# Substitutions in a minibinder against a Pararobbsia AraC effector-binding domain

The target is an AraC effector-binding domain-containing protein from Pararobbsia.

Target sequence: MDAQHAFELAPPRFEHGPERKIAGFGERYRHGAVEGIPGLWYRFAPLIGKVPHQAGSVTYGVCYGGDETSFDYLAGVEVSSHVGLDETFRTVTLPATEYAVFTHRGHVSGIHQTFEMIWGRWLPESGRQFAQSPMFERYGEAFDPATSSGDVEIWCPLQT

Starting binder: QRFSERDLNYAYLGQVLALAIRKSGYDDFSEEEMQELAEDFEYAIENFDSAEEILDYMKERIEELR

Modelled complex:
């Protein structure tokens, strides 16, 4: 048992999520070579709340476009329109489809266990497979990076 | 191939770290300093197995730039 508590993953909810347009700063990374992501968020964070047509205050970390060697990552917010976005912005569309939605609760130090439980236990036991559309983390209004705490949702698209 | 749980874990830690830097008042790091922190993060994810160790290591590196 780890030092605090037995870490258990709450069962996911299943949600047919809406189509969402995400705008922000994006780069392509080789698998396992993601050391640039902090800098990406560092540069984007001052714009949160100021993005043209920003819908809400929720932030998204989106993994998409993956192949054998690399994938795209976008640090962003939802927008209702791409009007007014200058050339530094990238966009990705999160499709309207079925997702398994997992909630990571508490301090960030446990996030590795959450991912291990999703891939190592839930997925093999579920009889499901994840789709190739974007997978994303959704950081709700209650998340506070200063305390590294709050609920983070992990949205995993499902093959149907 | 798309991406792995490792990529997602480090993307999450990266966002948490960057936002913590902003909230702590260390928000004027130069591009050179941010590159140095990216290299420190690469070292940490290669050498530590837990998110707590990685973030503790990075906290020390950030304090050294202060």
């Amino acid at each position: 048992m780890d030092a605090q508590h037995a870490f258990e993953l709450a069962p996911p909810r299943f949600e047919h999520g809406p189509e969402r347009k995400i705008a922000g700063f994006g780069e392509r990374y080789r698998h396992g070579a993601v050391e640039g992501i902090p800098g990406l968020w560092y540069r984007f964070a001052p714009l949160i709340g100021k993005v043209p047509h920003q819908a809400g205050s929720v932030t998204y970390g989106v993994c998409y476009g993956g192949d054998e060697t690399s994938f795209d990552y976008l640090a962003g917010v939802e927008v209702s329109s791409h009007v007014g976005l200058d050339e530094t912005f990238r966009t990705v569309t999160l499709p309207a489809t079925e997702y398994a939605v997992f909630t990571h609760r508490g301090h960030v130090s446990g996030i590795h266990q959450t991912f291990e439980m999703i891939w190592g236990r839930w997925l093999p036991e579920s009889g499901r497979q994840f789709a190739q559309s974007p997978m994303f983390e959704r950081y709700g209004e209650a998340f506070d990076p200063a305390t590294s705490s709050g609920d983070v949702e992990i949205w995993c698209p499902l093959q149907t | 191939q798309r991406f792995s749980e490792r990529d997602l874990n480090y993307a999450y830690l990266g966002q948490v770290l960057a936002l913590a830097i902003r909230k702590s008042g260390y928000d004027d790091f130069s591009e050179e300093e941010m590159q140095e922190l990216a290299e420190d993060f690469e070292y940490a994810i290669e050498n530590f197995d837990s998110a707590e160790e990685i973030l503790d290591y990075m906290k020390e590196r950030i304090e050294e730039l202060r």

All structures and binding effects described here are computed predictions, and none has been measured.

## 1. Position 7

With alanine in place of the binder's Asp7, in helix 1, predicted affinity decreases. Aspartate hydrogen-bonds to the target's His31 and Gly32 backbone and rests against Phe71. A methyl group cannot form such bonds, which may explain why the mutant has no reliable pose.

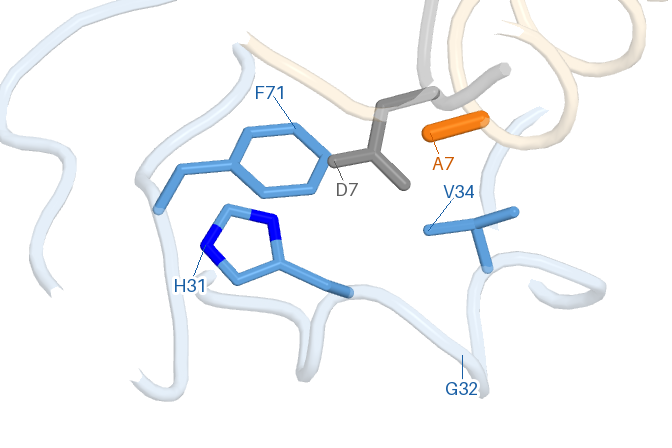
Alanine in place of Asp7 near target His31, Gly32 and Phe71, with the old side chain gray, the new one orange and target residues blue. Here and below, any dashes link polar atoms that lie close in one sampled model; the text follows the consensus of the predictions, so the two can differ.

## 2. Positions 3, 5, 22 and 52

This mutant has tyrosine in place of Phe3, arginine in place of Glu5, tryptophan in place of Arg22 and lysine in place of Glu52. It ranks lower. Phe3, in the N-terminal loop, normally lies against the target's Cys63, Tyr64, Phe71 and Met135, while Glu5 meets Phe115 and Trp119, and Arg22 bonds to the Tyr42 backbone. No dependable pose emerges, and no single substitution can be blamed.

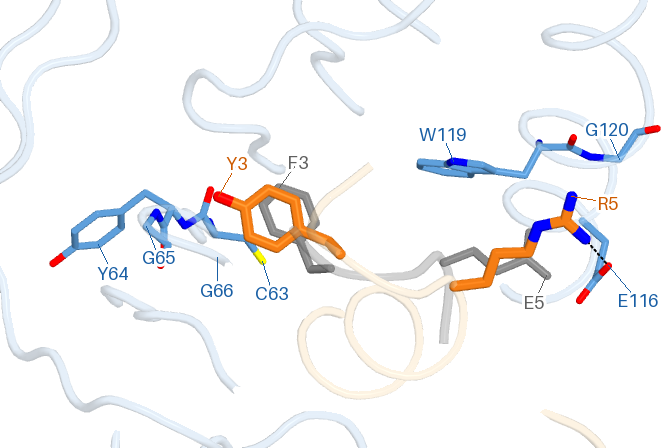
Tyrosine and arginine in place of Phe3 and Glu5, near target Cys63, Tyr64 and Trp119.

## 3. Position 11

Glutamine in place of Ala11, in helix 1, decreases predicted affinity. Alanine sits against the target's Tyr73, where a longer, polar side chain may not fit, though the mutant's placement is too uncertain to tell.

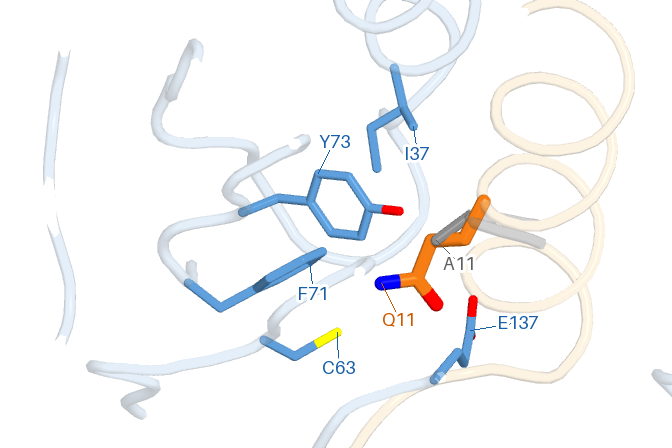
Glutamine in place of Ala11, near target Ile37, Phe71 and Tyr73.

## 4. Positions 1 and 26

Histidine in place of Gln1 and phenylalanine in place of Tyr26 give a mutant that ranks lower. The original loop residues only graze the target's Gly66 and Tyr42, respectively, so their contacts do not explain why the pose becomes uncertain.

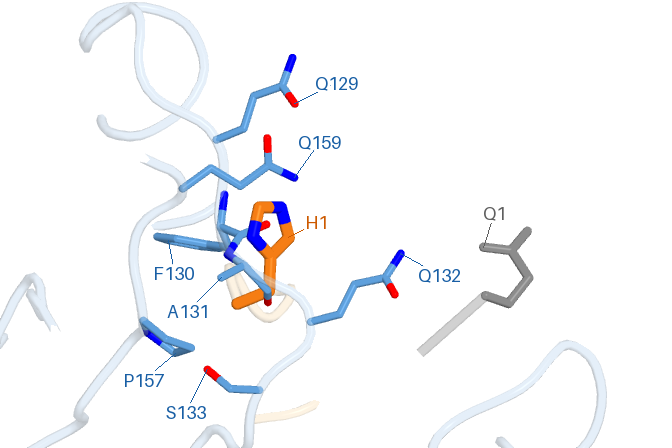
Histidine in place of Gln1, overlaid on the earlier pose near target Gln132 and Ser133.

## 5. Positions 3, 6, 7 and 8

The binder takes threonine in place of Phe3, tyrosine in place of Arg6, leucine in place of Asp7 and valine in place of Leu8. Predicted affinity decreases, with no trustworthy pose. Asp7's hydrogen bonding is removed, and Phe3 and Leu8 both shrink where they covered the target's Cys63 and Met135. Any of these losses could matter.

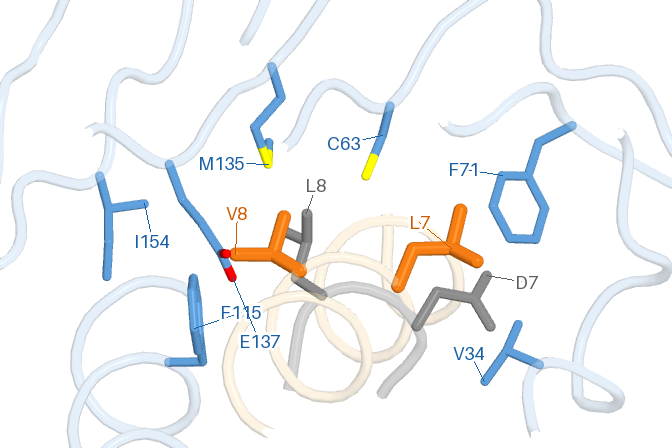
Valine and leucine in place of Leu8 and Asp7, near target Phe71, Phe115 and Met135.

## 6. Positions 5, 10, 23 and 58

With serine in place of Glu5, isoleucine in place of Tyr10, tyrosine in place of Lys23 and valine in place of Met58, predicted affinity increases. All four enter the working design.

Ile10 keeps the contact with the target's Val34 and adds Pro38, both suitable nonpolar partners. Tyr23 lies against target Pro145, while Ser5 and Val58 make only glancing contacts. The pose also shifts: binder Arg6 gains a salt bridge to target Glu35, and binder Asp7 loses its bond to target His31. Credit belongs to the set.

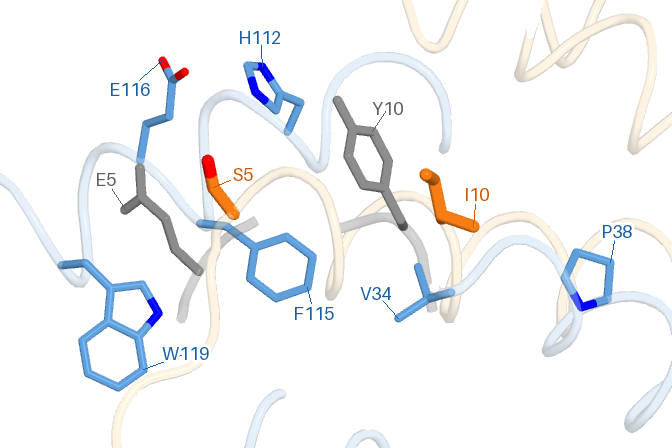
Serine and isoleucine in place of Glu5 and Tyr10, near target Val34, Pro38 and Glu116.

## 7. Positions 8 and 52

Isoleucine in place of Leu8, with glutamine in place of Glu52, ranks far lower. Leu8 fits against the target's Phe115, Trp119 and Met135, and Glu52, in helix 3, touches Ser109. Isoleucine branches nearer the backbone and may suit that hydrophobic patch poorly, but the pose is unresolved and the substitutions are not separated.

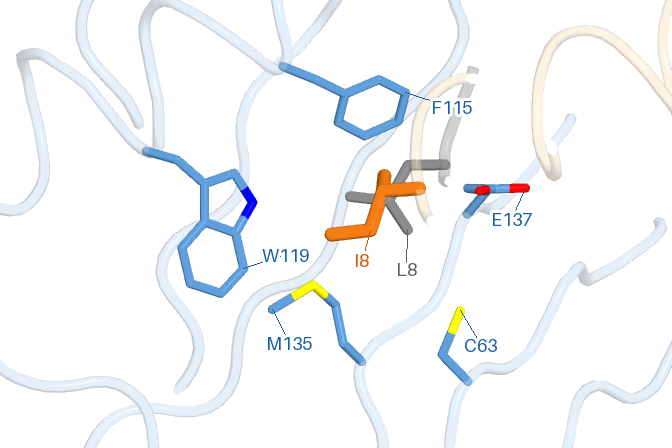
Isoleucine in place of Leu8, near target Phe115, Trp119 and Met135.

## 8. Position 15

Alanine in place of Gln15, in helix 1, increases predicted affinity and is carried forward. It gives up a hydrogen bond to the target's Thr59 but still touches Trp41 and Tyr139. That bond may not have repaid the cost of fitting a long polar side chain between aromatic rings.

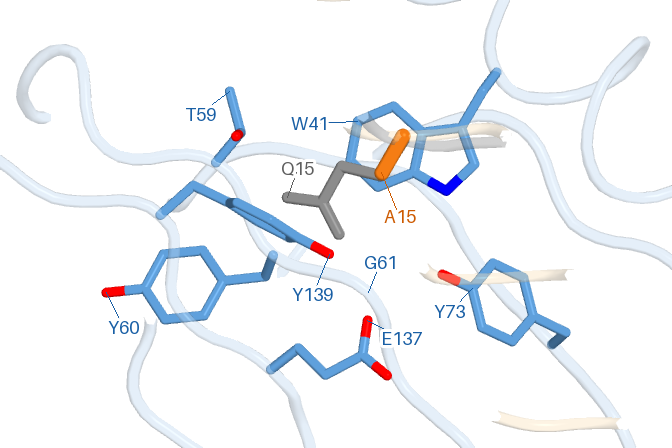
Alanine in place of Gln15, near target Trp41, Thr59 and Tyr139.

## 9. Position 55

Phenylalanine in place of Leu55, in helix 3, brings a large increase in predicted affinity and joins the working design. The ring retains leucine's contact with the target's Val108 and extends to Ser148, probably covering this surface more fully. Binder Asn9 also gains a hydrogen bond to target His112.

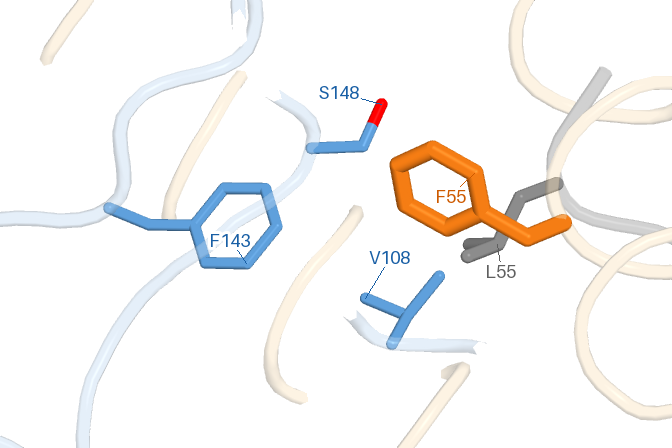
Phenylalanine in place of Leu55, near target Val108, Phe143 and Ser148.

## 10. Positions 2, 8, 12 and 51

This mutant carries tyrosine in place of Arg2, phenylalanine in place of Leu8, aspartate in place of Tyr12 and leucine in place of Ala51. It ranks far lower. Tyr2, Phe8 and Leu51 all find new contacts, and Asp12 bonds to the target's Tyr139. However, Asp12 also puts a negative charge beside target Glu137, in largely nonpolar surroundings. Repulsion is a plausible cause, as is the loss of binder Asn9's bond to target His112.

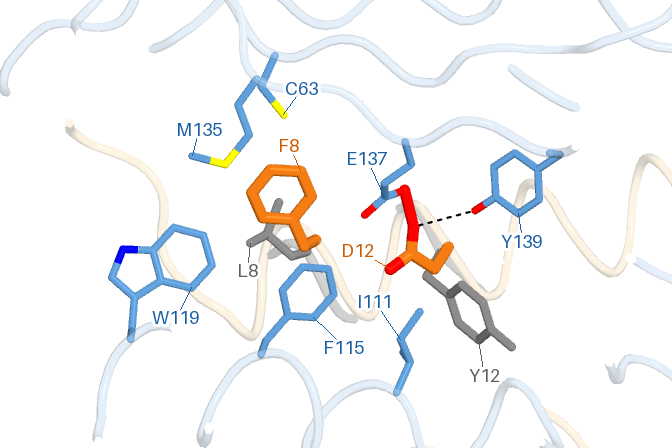
Aspartate and phenylalanine in place of Tyr12 and Leu8, near target Phe115, Glu137 and Tyr139.

## 11. Positions 51 and 52

Predicted affinity increases with phenylalanine in place of Ala51 and arginine in place of Glu52, and both are kept. Alanine hardly reached the target, whereas Phe51 lies against its Ser109 and His112. Arg52 retains Ser109 and adds His107. The pair appears to broaden the footprint of helix 3, while binder Asn9 gains a bond to the target's Ile111 backbone.

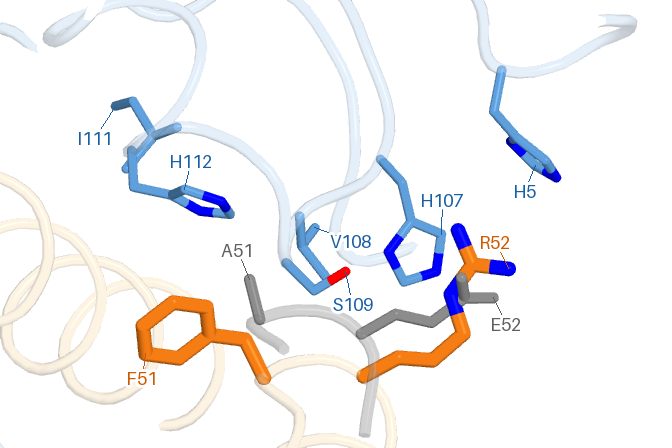
Arginine and phenylalanine in place of Glu52 and Ala51, near target His107, Ser109 and His112.

## 12. Position 22

Lysine in place of Arg22, in helix 1, leaves predicted affinity essentially unchanged, so arginine stays. Arginine bonds to the target's backbone at Ala45 and Ile48, and lysine at Pro46 and Ile48. Either long, positive donor seems to suit these carbonyls.

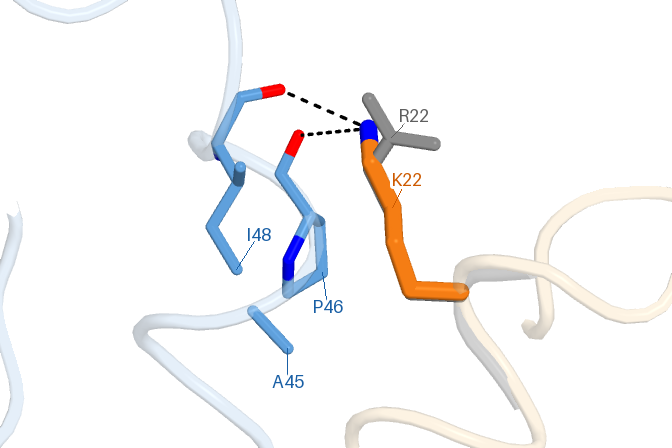
Lysine in place of Arg22, near target Ala45, Pro46 and Ile48.

## 13. Position 19

Serine in place of Leu19, in helix 1, sharply decreases predicted affinity. Leucine nestles against the target's Trp41 and Tyr139, whereas serine merely brushes Pro145. The small polar side chain probably leaves those rings poorly covered.

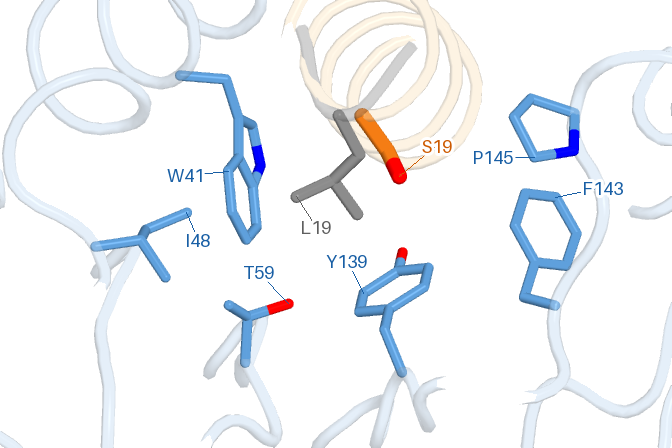
Serine in place of Leu19, near target Trp41, Tyr139 and Pro145.

## 14. Position 7

With glutamate in place of Asp7, the mutant ranks far lower. Glutamate keeps the bond to the target's Gly32 backbone and adds contacts with His31 and Phe71, but binder Asn9 loses its bond to target His112. The extra length may disturb the seating of helix 1.

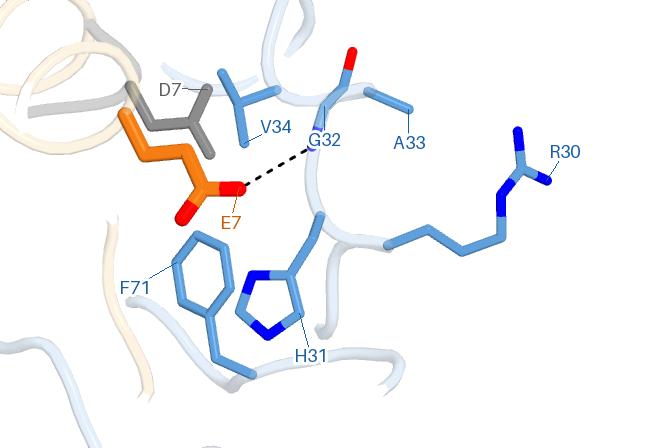
Glutamate in place of Asp7, near target His31, Gly32 and Phe71.

## 15. Positions 2 and 11

Glutamine in place of Arg2 and isoleucine in place of Ala11 together cause a large decrease in predicted affinity. Gln2 loses arginine's hydrogen bonds along the target's Ala131 to Ser133. Ile11 meets the same target residues as alanine, Ile37 and Tyr73, with more bulk. Crowding would agree with mutant 3, but is not isolated here.

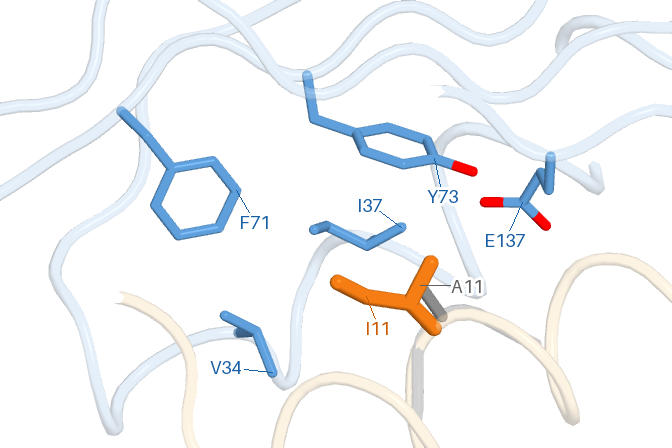
Isoleucine in place of Ala11, near target Ile37 and Tyr73.

## 16. Positions 2 and 12

Proline in place of Arg2 and alanine in place of Tyr12 rank higher, and both pass into the working design. Pro2 also gives up arginine's hydrogen bonds, which points toward Ile11 as the problem in mutant 15. Tyr12 touched the target's His104, Val108, Ile111, Tyr139 and Val152, and alanine keeps only Ile111. Contacts alone do not explain the gain, though a smaller residue may let helix 1 settle more comfortably.

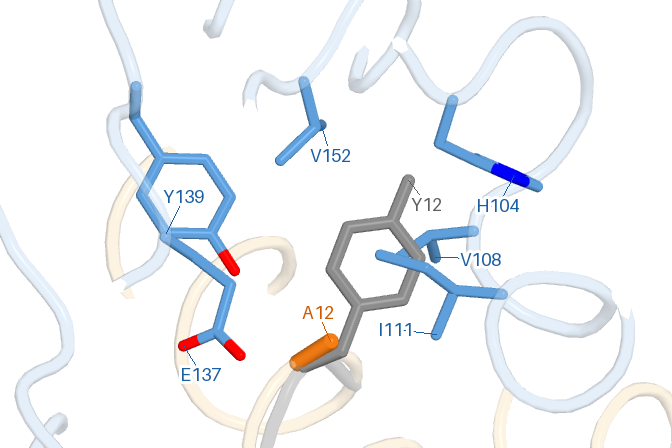
Alanine in place of Tyr12, near target Val108, Ile111 and Tyr139.

## 17. Position 19

Predicted affinity decreases with arginine in place of Leu19. Arginine bonds to the target's Thr59 and Ser57 backbone but abandons leucine's packing against Tyr139. Together with serine's result, this suggests a preference for a hydrophobic side chain.

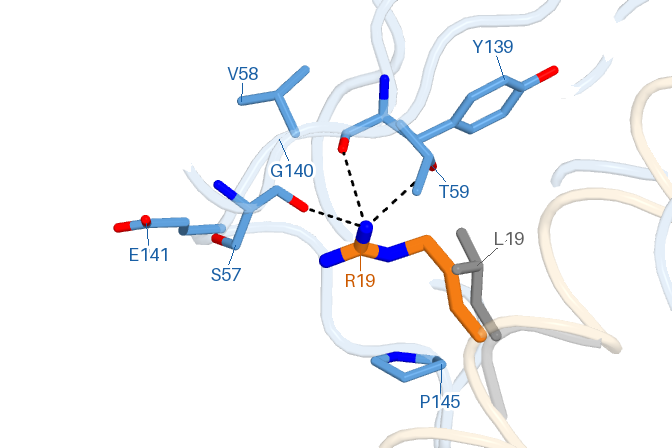
Arginine in place of Leu19, near target Ser57, Thr59 and Tyr139.

## 18. Position 1

With proline in place of Gln1, the mutant ranks about level and is not adopted. Proline sits more fully against the target's Trp119, but contact at a probably mobile chain end seems to add little.

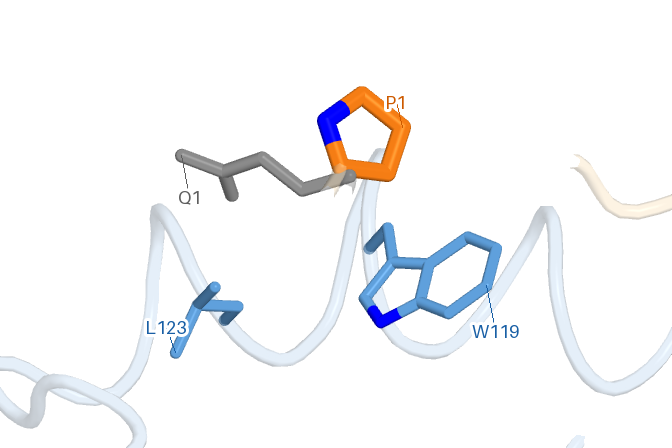
Proline in place of Gln1, near target Trp119 and Leu123.

## 19. Position 7

Glutamine in place of Asp7 ranks lower. It preserves the bond to the target's Gly32 backbone and the Val34 contact, and also reaches His31. Since alanine and glutamate fall short too, the site probably favors aspartate's combination of short reach and hydrogen bonding.

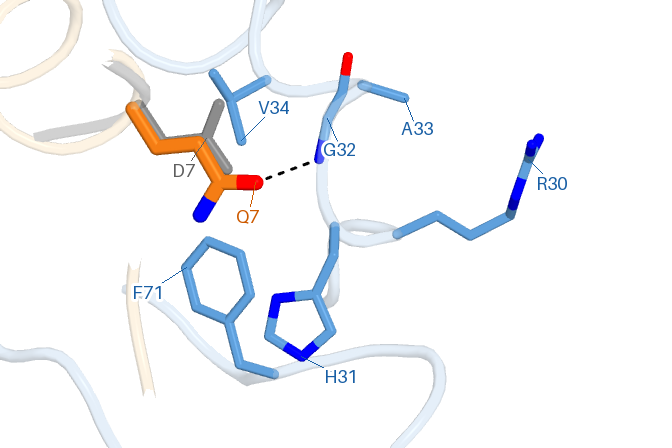
Glutamine in place of Asp7, near target His31, Gly32 and Val34.

## The final design and the target's preferences

Mutant 16 is the best overall and ranks far higher than the starting binder, with a confidently predicted interface.

Final binder: QPFSSRDLNIAALGAVLALAIRYSGYDDFSEEEMQELAEDFEYAIENFDSFREIFDYVKERIEELR

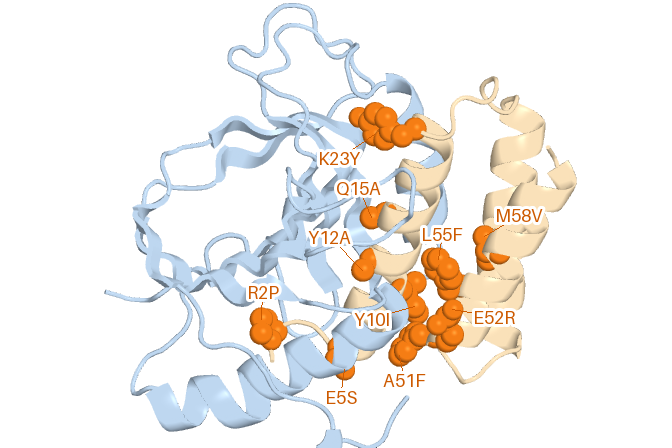
The whole final complex, with the target pale blue, the binder pale orange and side chains that differ from the start as orange spheres.

The predictions favor an interface built on the binder's helix 1, with hydrophobic side chains covering the target's aromatic patches. Leu19 meets target Tyr139, Leu8 meets Phe115, Trp119 and Met135, and the nearby Phe3 meets Cys63 and Phe71. Only position 19 of these is tested alone. Small side chains are favored at binder positions 11 and 15, and probably 12.

The favored polar residues reach the target's backbone: Asp7 at Gly32, and arginine or lysine at position 22 near Ile48. Asn9, never substituted, bonds around target Ile111 and His112. On helix 3, the predictions favor phenylalanine at 55 against target Val108 and Ser148, and the Phe51 and Arg52 pair around target Ser109.

They disfavor lengthening or removing the Asp7 side chain, polar residues at 19 and bulk at 11. Less certainly, they argue against reshaping Leu8 or placing a negative charge beside target Glu137. An extra hydrogen bond or contact does not by itself raise predicted affinity.